The binder covered a mostly helical patch of CutC, a PF03932 family protein from Bacillaceae. Two helical segments of the target contributed aromatic side chains, alanines and threonines to this surface, while acidic residues and the adjoining loops supplied charged and polar groups.

Target sequence: MNHMVKEVCLENDTHVRKAIQFGAQRIELCDNLNVGGTTVSIETCKRVVAMCKENGVTVMALIRCRGGDFIYNEAELREMEASISSFKQFGVDGFVLGCLTPENKLHVPHMRRLLQLVDPQTVTFHMAFDQLASPFEAIDQLSRWRVKRILTHGPHKEIEENLTTLAAYETYADERIVIMPGGGVTKDNASHIAATTGVKELHGTRILW

Starting minibinder, 71 residues: MKKRKTWSRARLRDAFEVRLEIQGGKAYLTVDIFRPLTANEAKTLGSTVLAILQATEASEGFHKRVRESAQ

All structures and effects on binding described here came from computation, and none was measured experimentally.

The starting binder used its first strand and first helix. The strand ran past target Ala133, Ser134, Phe136 and Glu137 to Tyr172, and the following loop reached Asp174. The helix lay across Phe136, Pro155 and the target helix bearing Thr165, Ala168, Thr171 and Tyr172. Throughout, residues numbered above 71 belong to the target and the others to the binder. Each trial was made on, and compared with, the best design up to that point, termed the reference.

## Trial 1: S8H, T44Y and A51S

When the binder took on S8H, T44Y and A51S, the result was a large loss of predicted binding. In the reference, strand residue Ser8 hydrogen-bonded to the backbone of target Ala133 and rested against Ser134. On the binder helix, Thr44 met Thr171 and Tyr172, and Ala51 met Phe136 and Thr165. The variant could not be placed reliably on the target. The two new rings may have crowded the interface, or the serine hydroxyl may have been a poor neighbour for Phe136, but the effects could not be separated. The starting design remained the reference.

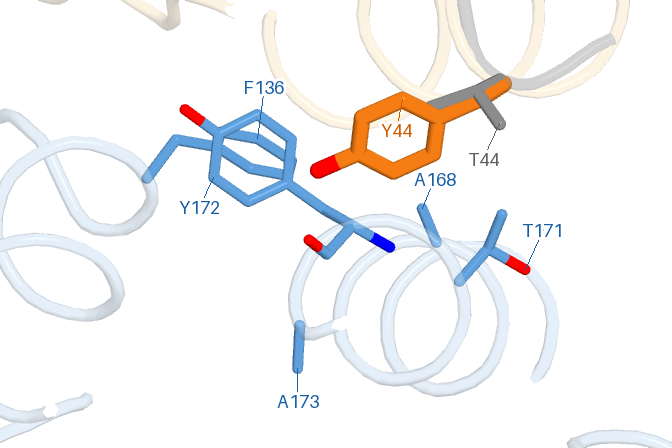
Binder mutation T44Y, overlaid on the earlier design's pose, with the old side chain in gray, the new one in orange and target residues, including Thr171 and Tyr172, in blue. The close-ups each come from a single predicted structure, whose polar contacts are dashed; some don't hold up in repeat predictions, and the text doesn't count them.

## Trial 2: S47L

The outcome of S47L was a gain in predicted binding to the target. Both side chains at this helix position lay against target Ala168, but leucine probably covered its methyl group better than the small, polar serine had. Elsewhere, the backbone of binder Gln54 gained a hydrogen bond to His156, and Ser8 lost its bond to the Ala133 backbone. S47L was carried forward.

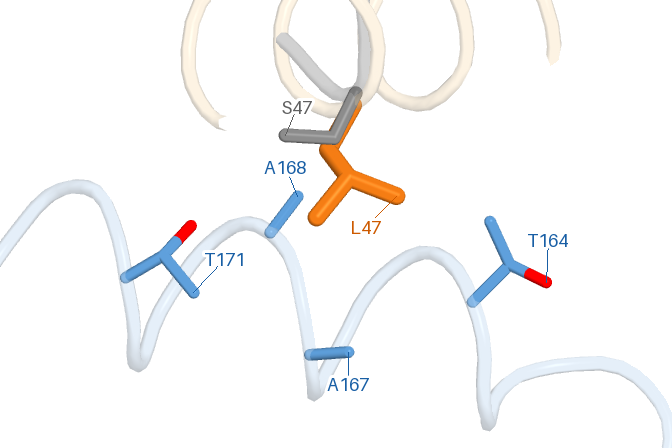
Binder mutation S47L with target Thr164, Ala167, Ala168 and Thr171.

## Trial 3: A51F

The binder was changed by A51F, and what followed for modelled binding was severe impairment. Ala51 had sat on the helix against target Phe136 and Thr165, whereas the phenylalanine variant gave no dependable bound arrangement. A space suited to a methyl group presumably could not hold a benzyl group without forcing the helix away. The mutation was discarded.

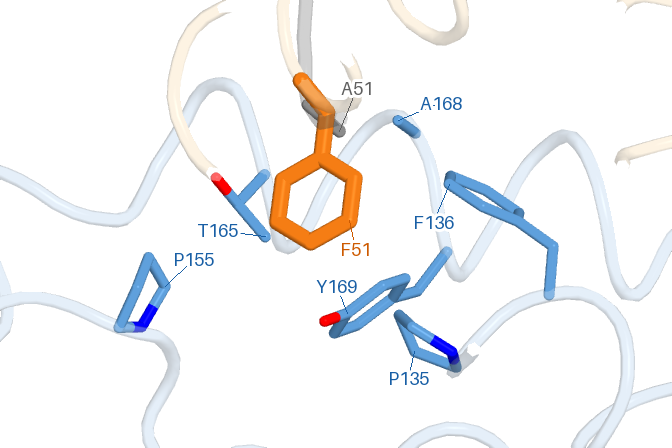
Binder mutation A51F among target residues including Phe136, Thr165 and Tyr169.

## Trial 4: R11I

With R11I, the computed association with the target seemed to deteriorate sharply. This strand residue hydrogen-bonded to target Tyr172 through its backbone, and isoleucine preserved that bond, so the contacts did not explain the loss. Arg11 was retained.

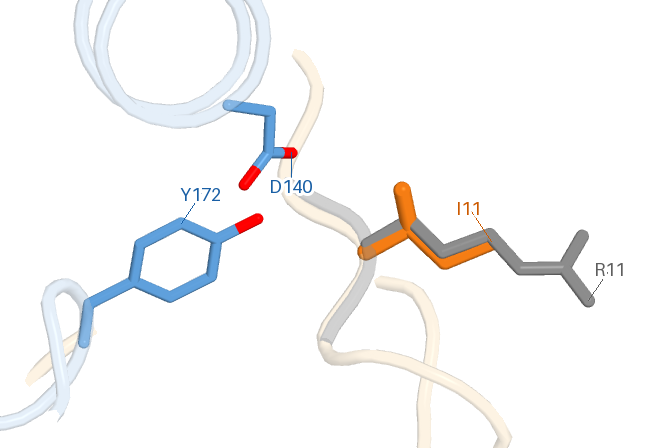
Binder mutation R11I with target Asp140 and Tyr172.

## Trial 5: L12F

Once L12F was introduced, the verdict for predicted binding was improvement. Leu12, on the strand, had contacted target Tyr172; phenylalanine kept that contact and also reached Asp174. The broader, flat ring probably covered more of the surface where the target helix gave way to a loop, and it offered the tyrosine an aromatic partner. L12F joined S47L in the reference.

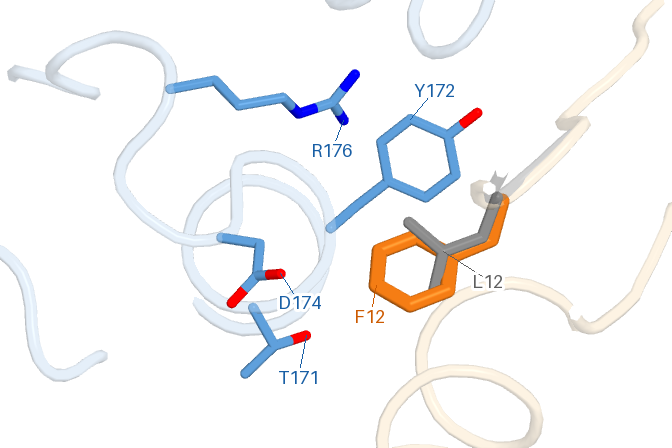
Binder mutation L12F beside target Thr171, Tyr172, Asp174 and Arg176.

## Trial 6: L50Y, A51T and I52A

Where L50Y, A51T and I52A were made, predicted affinity fell steeply. All three lay in the binder helix. Tyr50 touched target Thr164 as leucine had, and Thr51 added Ala168 to the alanine's contacts with Phe136 and Thr165. Shortening Ile52 to alanine, however, nearly removed its contact with Phe136, and the Gln54 backbone lost its bond to His156. Poorer hydrophobic coverage of Phe136 and crowding by the branched threonine were both plausible causes, though neither was tested alone. None of the mutations was kept.

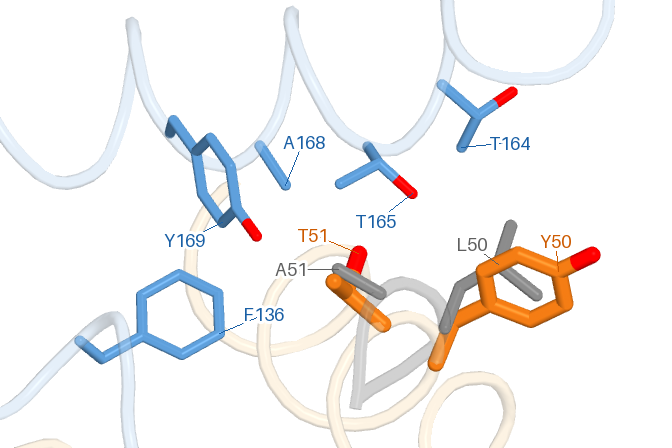
Binder mutations A51T and L50Y with target residues including Phe136, Thr164, Thr165 and Ala168.

## Trial 7: R9K

When the binder took on R9K, the result was essentially no change in predicted binding. Like arginine, lysine at this strand position lay against target Glu137 and hydrogen-bonded to Ser134 through its backbone. It gave up a main-chain hydrogen bond with Glu137 but formed a salt bridge to the same residue. The exchange appeared to be even, suggesting that either long, positive side chain suited the glutamate. The reference kept Arg9.

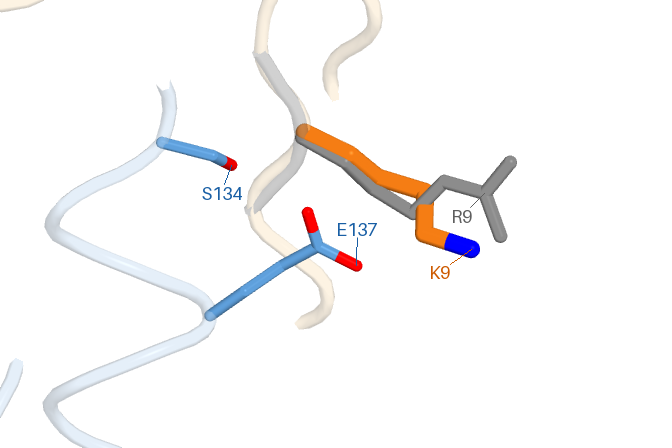
Binder mutation R9K with target Ser134 and Glu137.

## Trial 8: Q54A

The outcome of Q54A was no real change in computed binding. On the helix, Gln54 had hydrogen-bonded to target Thr165 and, through its backbone, to His156. Alanine made neither bond and only grazed Pro155, His156 and Thr165. These bonds evidently brought little net benefit, perhaps because water could satisfy the same polar groups about as well. The reference was left unchanged.

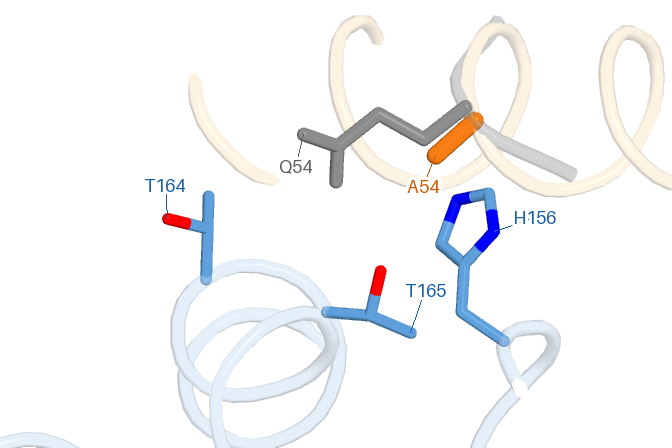
Binder mutation Q54A near target His156, Thr164 and Thr165.

## Trial 9: I52P

The binder was changed by I52P, and a large impairment of predicted binding followed. Ile52 had rested on target Phe136, and with proline there was no trustworthy model of the complex. Proline lacks the amide hydrogen needed for helical hydrogen bonding, so it may have distorted the binder helix as well as withdrawing a hydrophobic contact. Ile52 stayed.

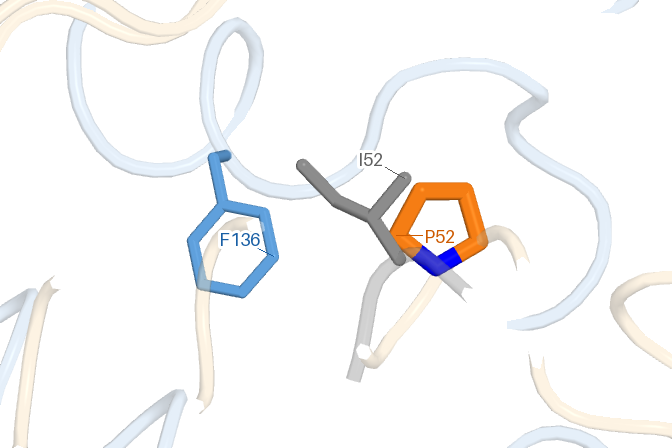
Binder mutation I52P, overlaid on the earlier design's pose, with target Phe136.

## Trial 10: R9N

With R9N, the modelled association with the target seemed to deteriorate. Asparagine preserved the strand's backbone hydrogen bonds to target Ser134 and Glu137 and still touched the glutamate. The bond from binder Gln54 to His156 disappeared, but its loss had been tolerated in trial 8. Since lysine had substituted for Arg9 without penalty, a likelier explanation was that the short, neutral amide lacked the reach and charge to complement Glu137. R9N was not adopted.

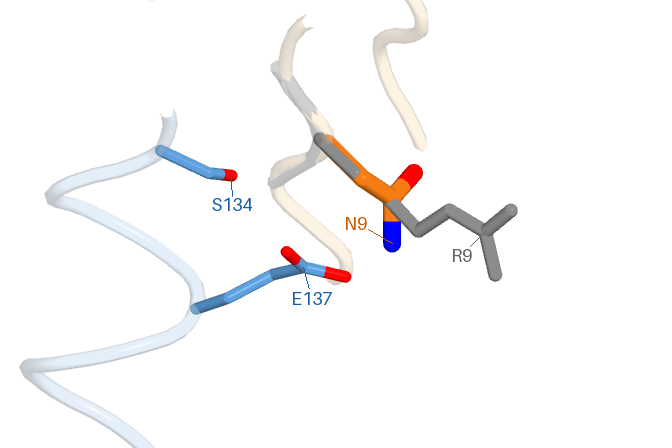
Binder mutation R9N with target Ser134 and Glu137.

## Trial 11: R9Y, F12Y and R13K

When R9Y, F12Y and R13K were introduced, the verdict for predicted binding was impairment. On the strand, Tyr9 kept the backbone bond to target Ser134 and the contact with Glu137, but lost the main-chain bond to the latter. Tyr12 still met Tyr172 but no longer Asp174. In the loop, Lys13 maintained the salt bridge to Asp174 without arginine's close approach to the positive Arg176. Farther away, binder Ala55 settled against Pro155 and Gln54 lost its bond to His156. Removal of the charge at position 9 may have contributed, consistent with trial 10, but no single mutation could be blamed. All three were set aside.

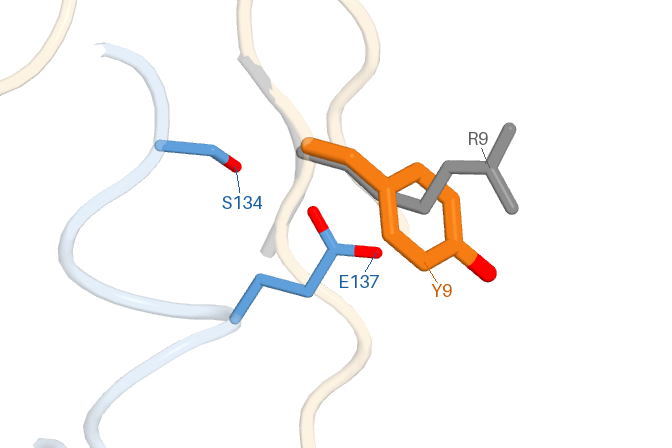
Binder mutation R9Y with target Ser134 and Glu137.

## Trial 12: R13E

Where R13E was made, the binder's predicted affinity slipped. Loop residue Arg13 had formed a salt bridge with target Asp174, despite lying near Arg176. Glutamate removed the bridge and placed a negative charge beside the aspartate, without pairing with Arg176. Asp174 therefore appeared to set the charge preference at this position, and Arg13 was kept.

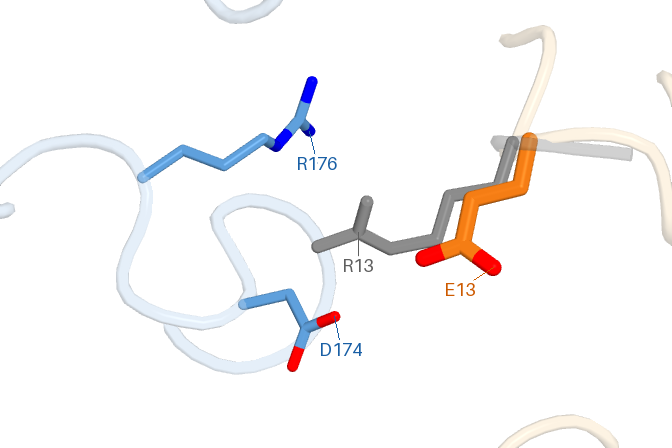
Binder mutation R13E near target Asp174 and Arg176.

## Trial 13: A10V

When the binder took on A10V, the result was a large loss of computed binding. Valine contacted target Phe136 and Tyr172 just as alanine had, but the preceding part of the strand came loose. Binder Trp7 left Ala133, Ser8 left Ser134, and the Arg9 backbone lost its bond to Ser134. New helix contacts did not compensate: Leu47 reached Ala167, while Gln54 touched His156 and hydrogen-bonded to the Glu161 backbone. The extra methyl groups probably propped the strand away from the target. The mutation was dropped.

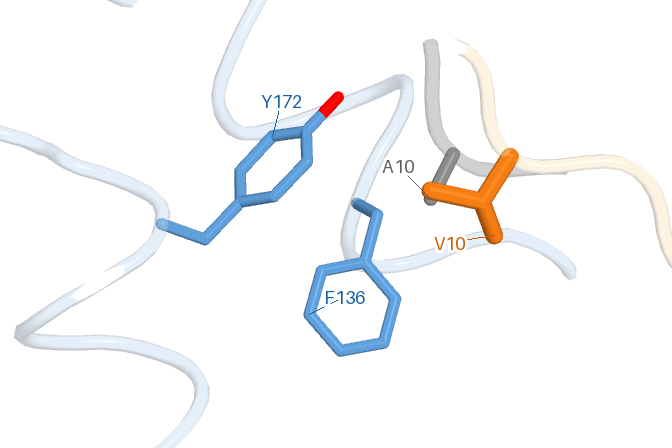
Binder mutation A10V with target Phe136 and Tyr172.

## Trial 14: A10Y

The outcome of A10Y was a severe loss of predicted binding. Whereas Ala10 had fitted against target Phe136 and Tyr172, the tyrosine variant had no well-defined position on the target. Together with the valine result, this suggested that the two aromatic rings left room for little more than a methyl group. Ala10 remained in the reference.

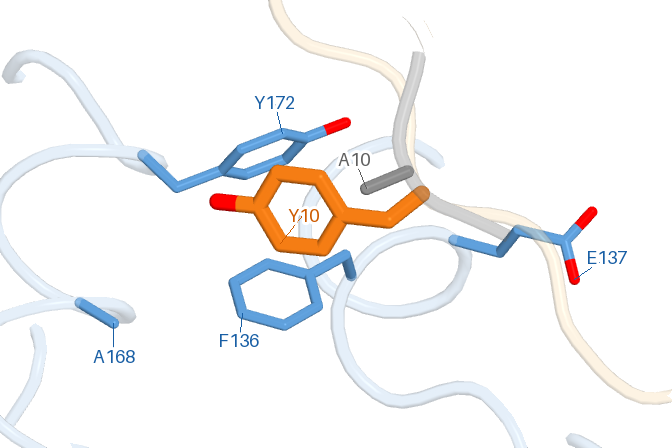
Binder mutation A10Y, overlaid on the earlier design's pose, with target Phe136, Glu137, Ala168 and Tyr172.

## Trial 15: N40K, T48V and A55N

The binder was changed by N40K, T48V and A55N, and what followed for predicted binding was enhancement. All three lay on the helix. Asn40 had made no consistent contact, and lysine only brushed target Thr171 and Asp174. Val48 kept the threonine's contact with Phe136 and added Tyr172; exchanging a hydroxyl for a methyl at nearly constant size plausibly suited these aromatic neighbours. Ala55 had scarcely reached Pro155, whereas asparagine lay against it and hydrogen-bonded to Tyr169. Meanwhile, binder Leu47 gained contact with Ala167, Thr44 lost contact with Tyr172, and the Gln54 backbone lost its bond to His156. The contacts offered possible explanations at positions 48 and 55, but the gain could be assigned only to the set, which was carried forward whole.

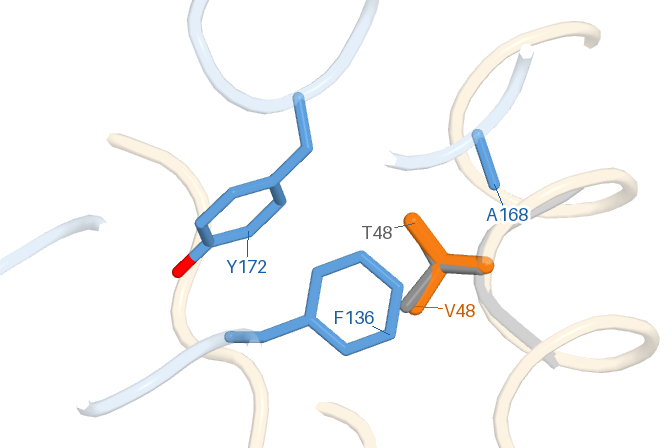
Binder mutation T48V with target Phe136, Ala168 and Tyr172.

## The resulting design and the target's preferences

The best design overall combined L12F, N40K, S47L, T48V and A55N. Its predicted binding was far better than that of the starting design, and its interface was modelled with confidence.

Final sequence: MKKRKTWSRARFRDAFEVRLEIQGGKAYLTVDIFRPLTAKEAKTLGLVVLAILQNTEASEGFHKRVRESAQ

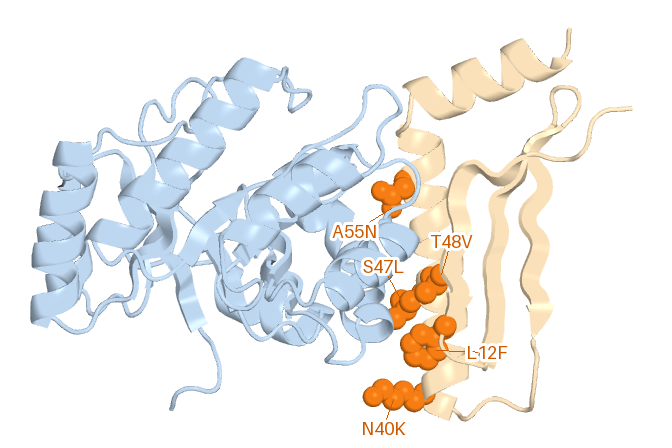
The whole final complex, with the target in pale blue, the binder in pale orange and the side chains that differ from the start as orange spheres.

The predictions favoured a binder that surrounded target Phe136 and Tyr172 with nonpolar side chains of closely matched size. Alanine was preferred at strand position 10 and helix position 51, with Val48 and Ile52 adding branched hydrocarbon against Phe136, although the evidence for valine came only from a combined mutation. Larger hydrophobic residues were favoured beside this core, namely Phe12 against Tyr172 and Asp174, and Leu47 over Ala167 and Ala168.

Among the polar contacts, the models favoured arginine or lysine at binder position 9, facing Glu137, and a positive residue at position 13, facing Asp174. Backbone hydrogen bonds from positions 9 and 11 held the strand to Ser134 and Tyr172, and arginine was strongly preferred to isoleucine at position 11 for reasons that remained unclear. Asn55 supplied a bond to Tyr169 in the best design, whereas Gln54 had been replaceable by alanine in an earlier reference despite its hydrogen bonds. The changes to avoid, according to the predictions, were added bulk at positions 10 and 51, proline at helix position 52, a short neutral residue at position 9 and a negative charge at position 13.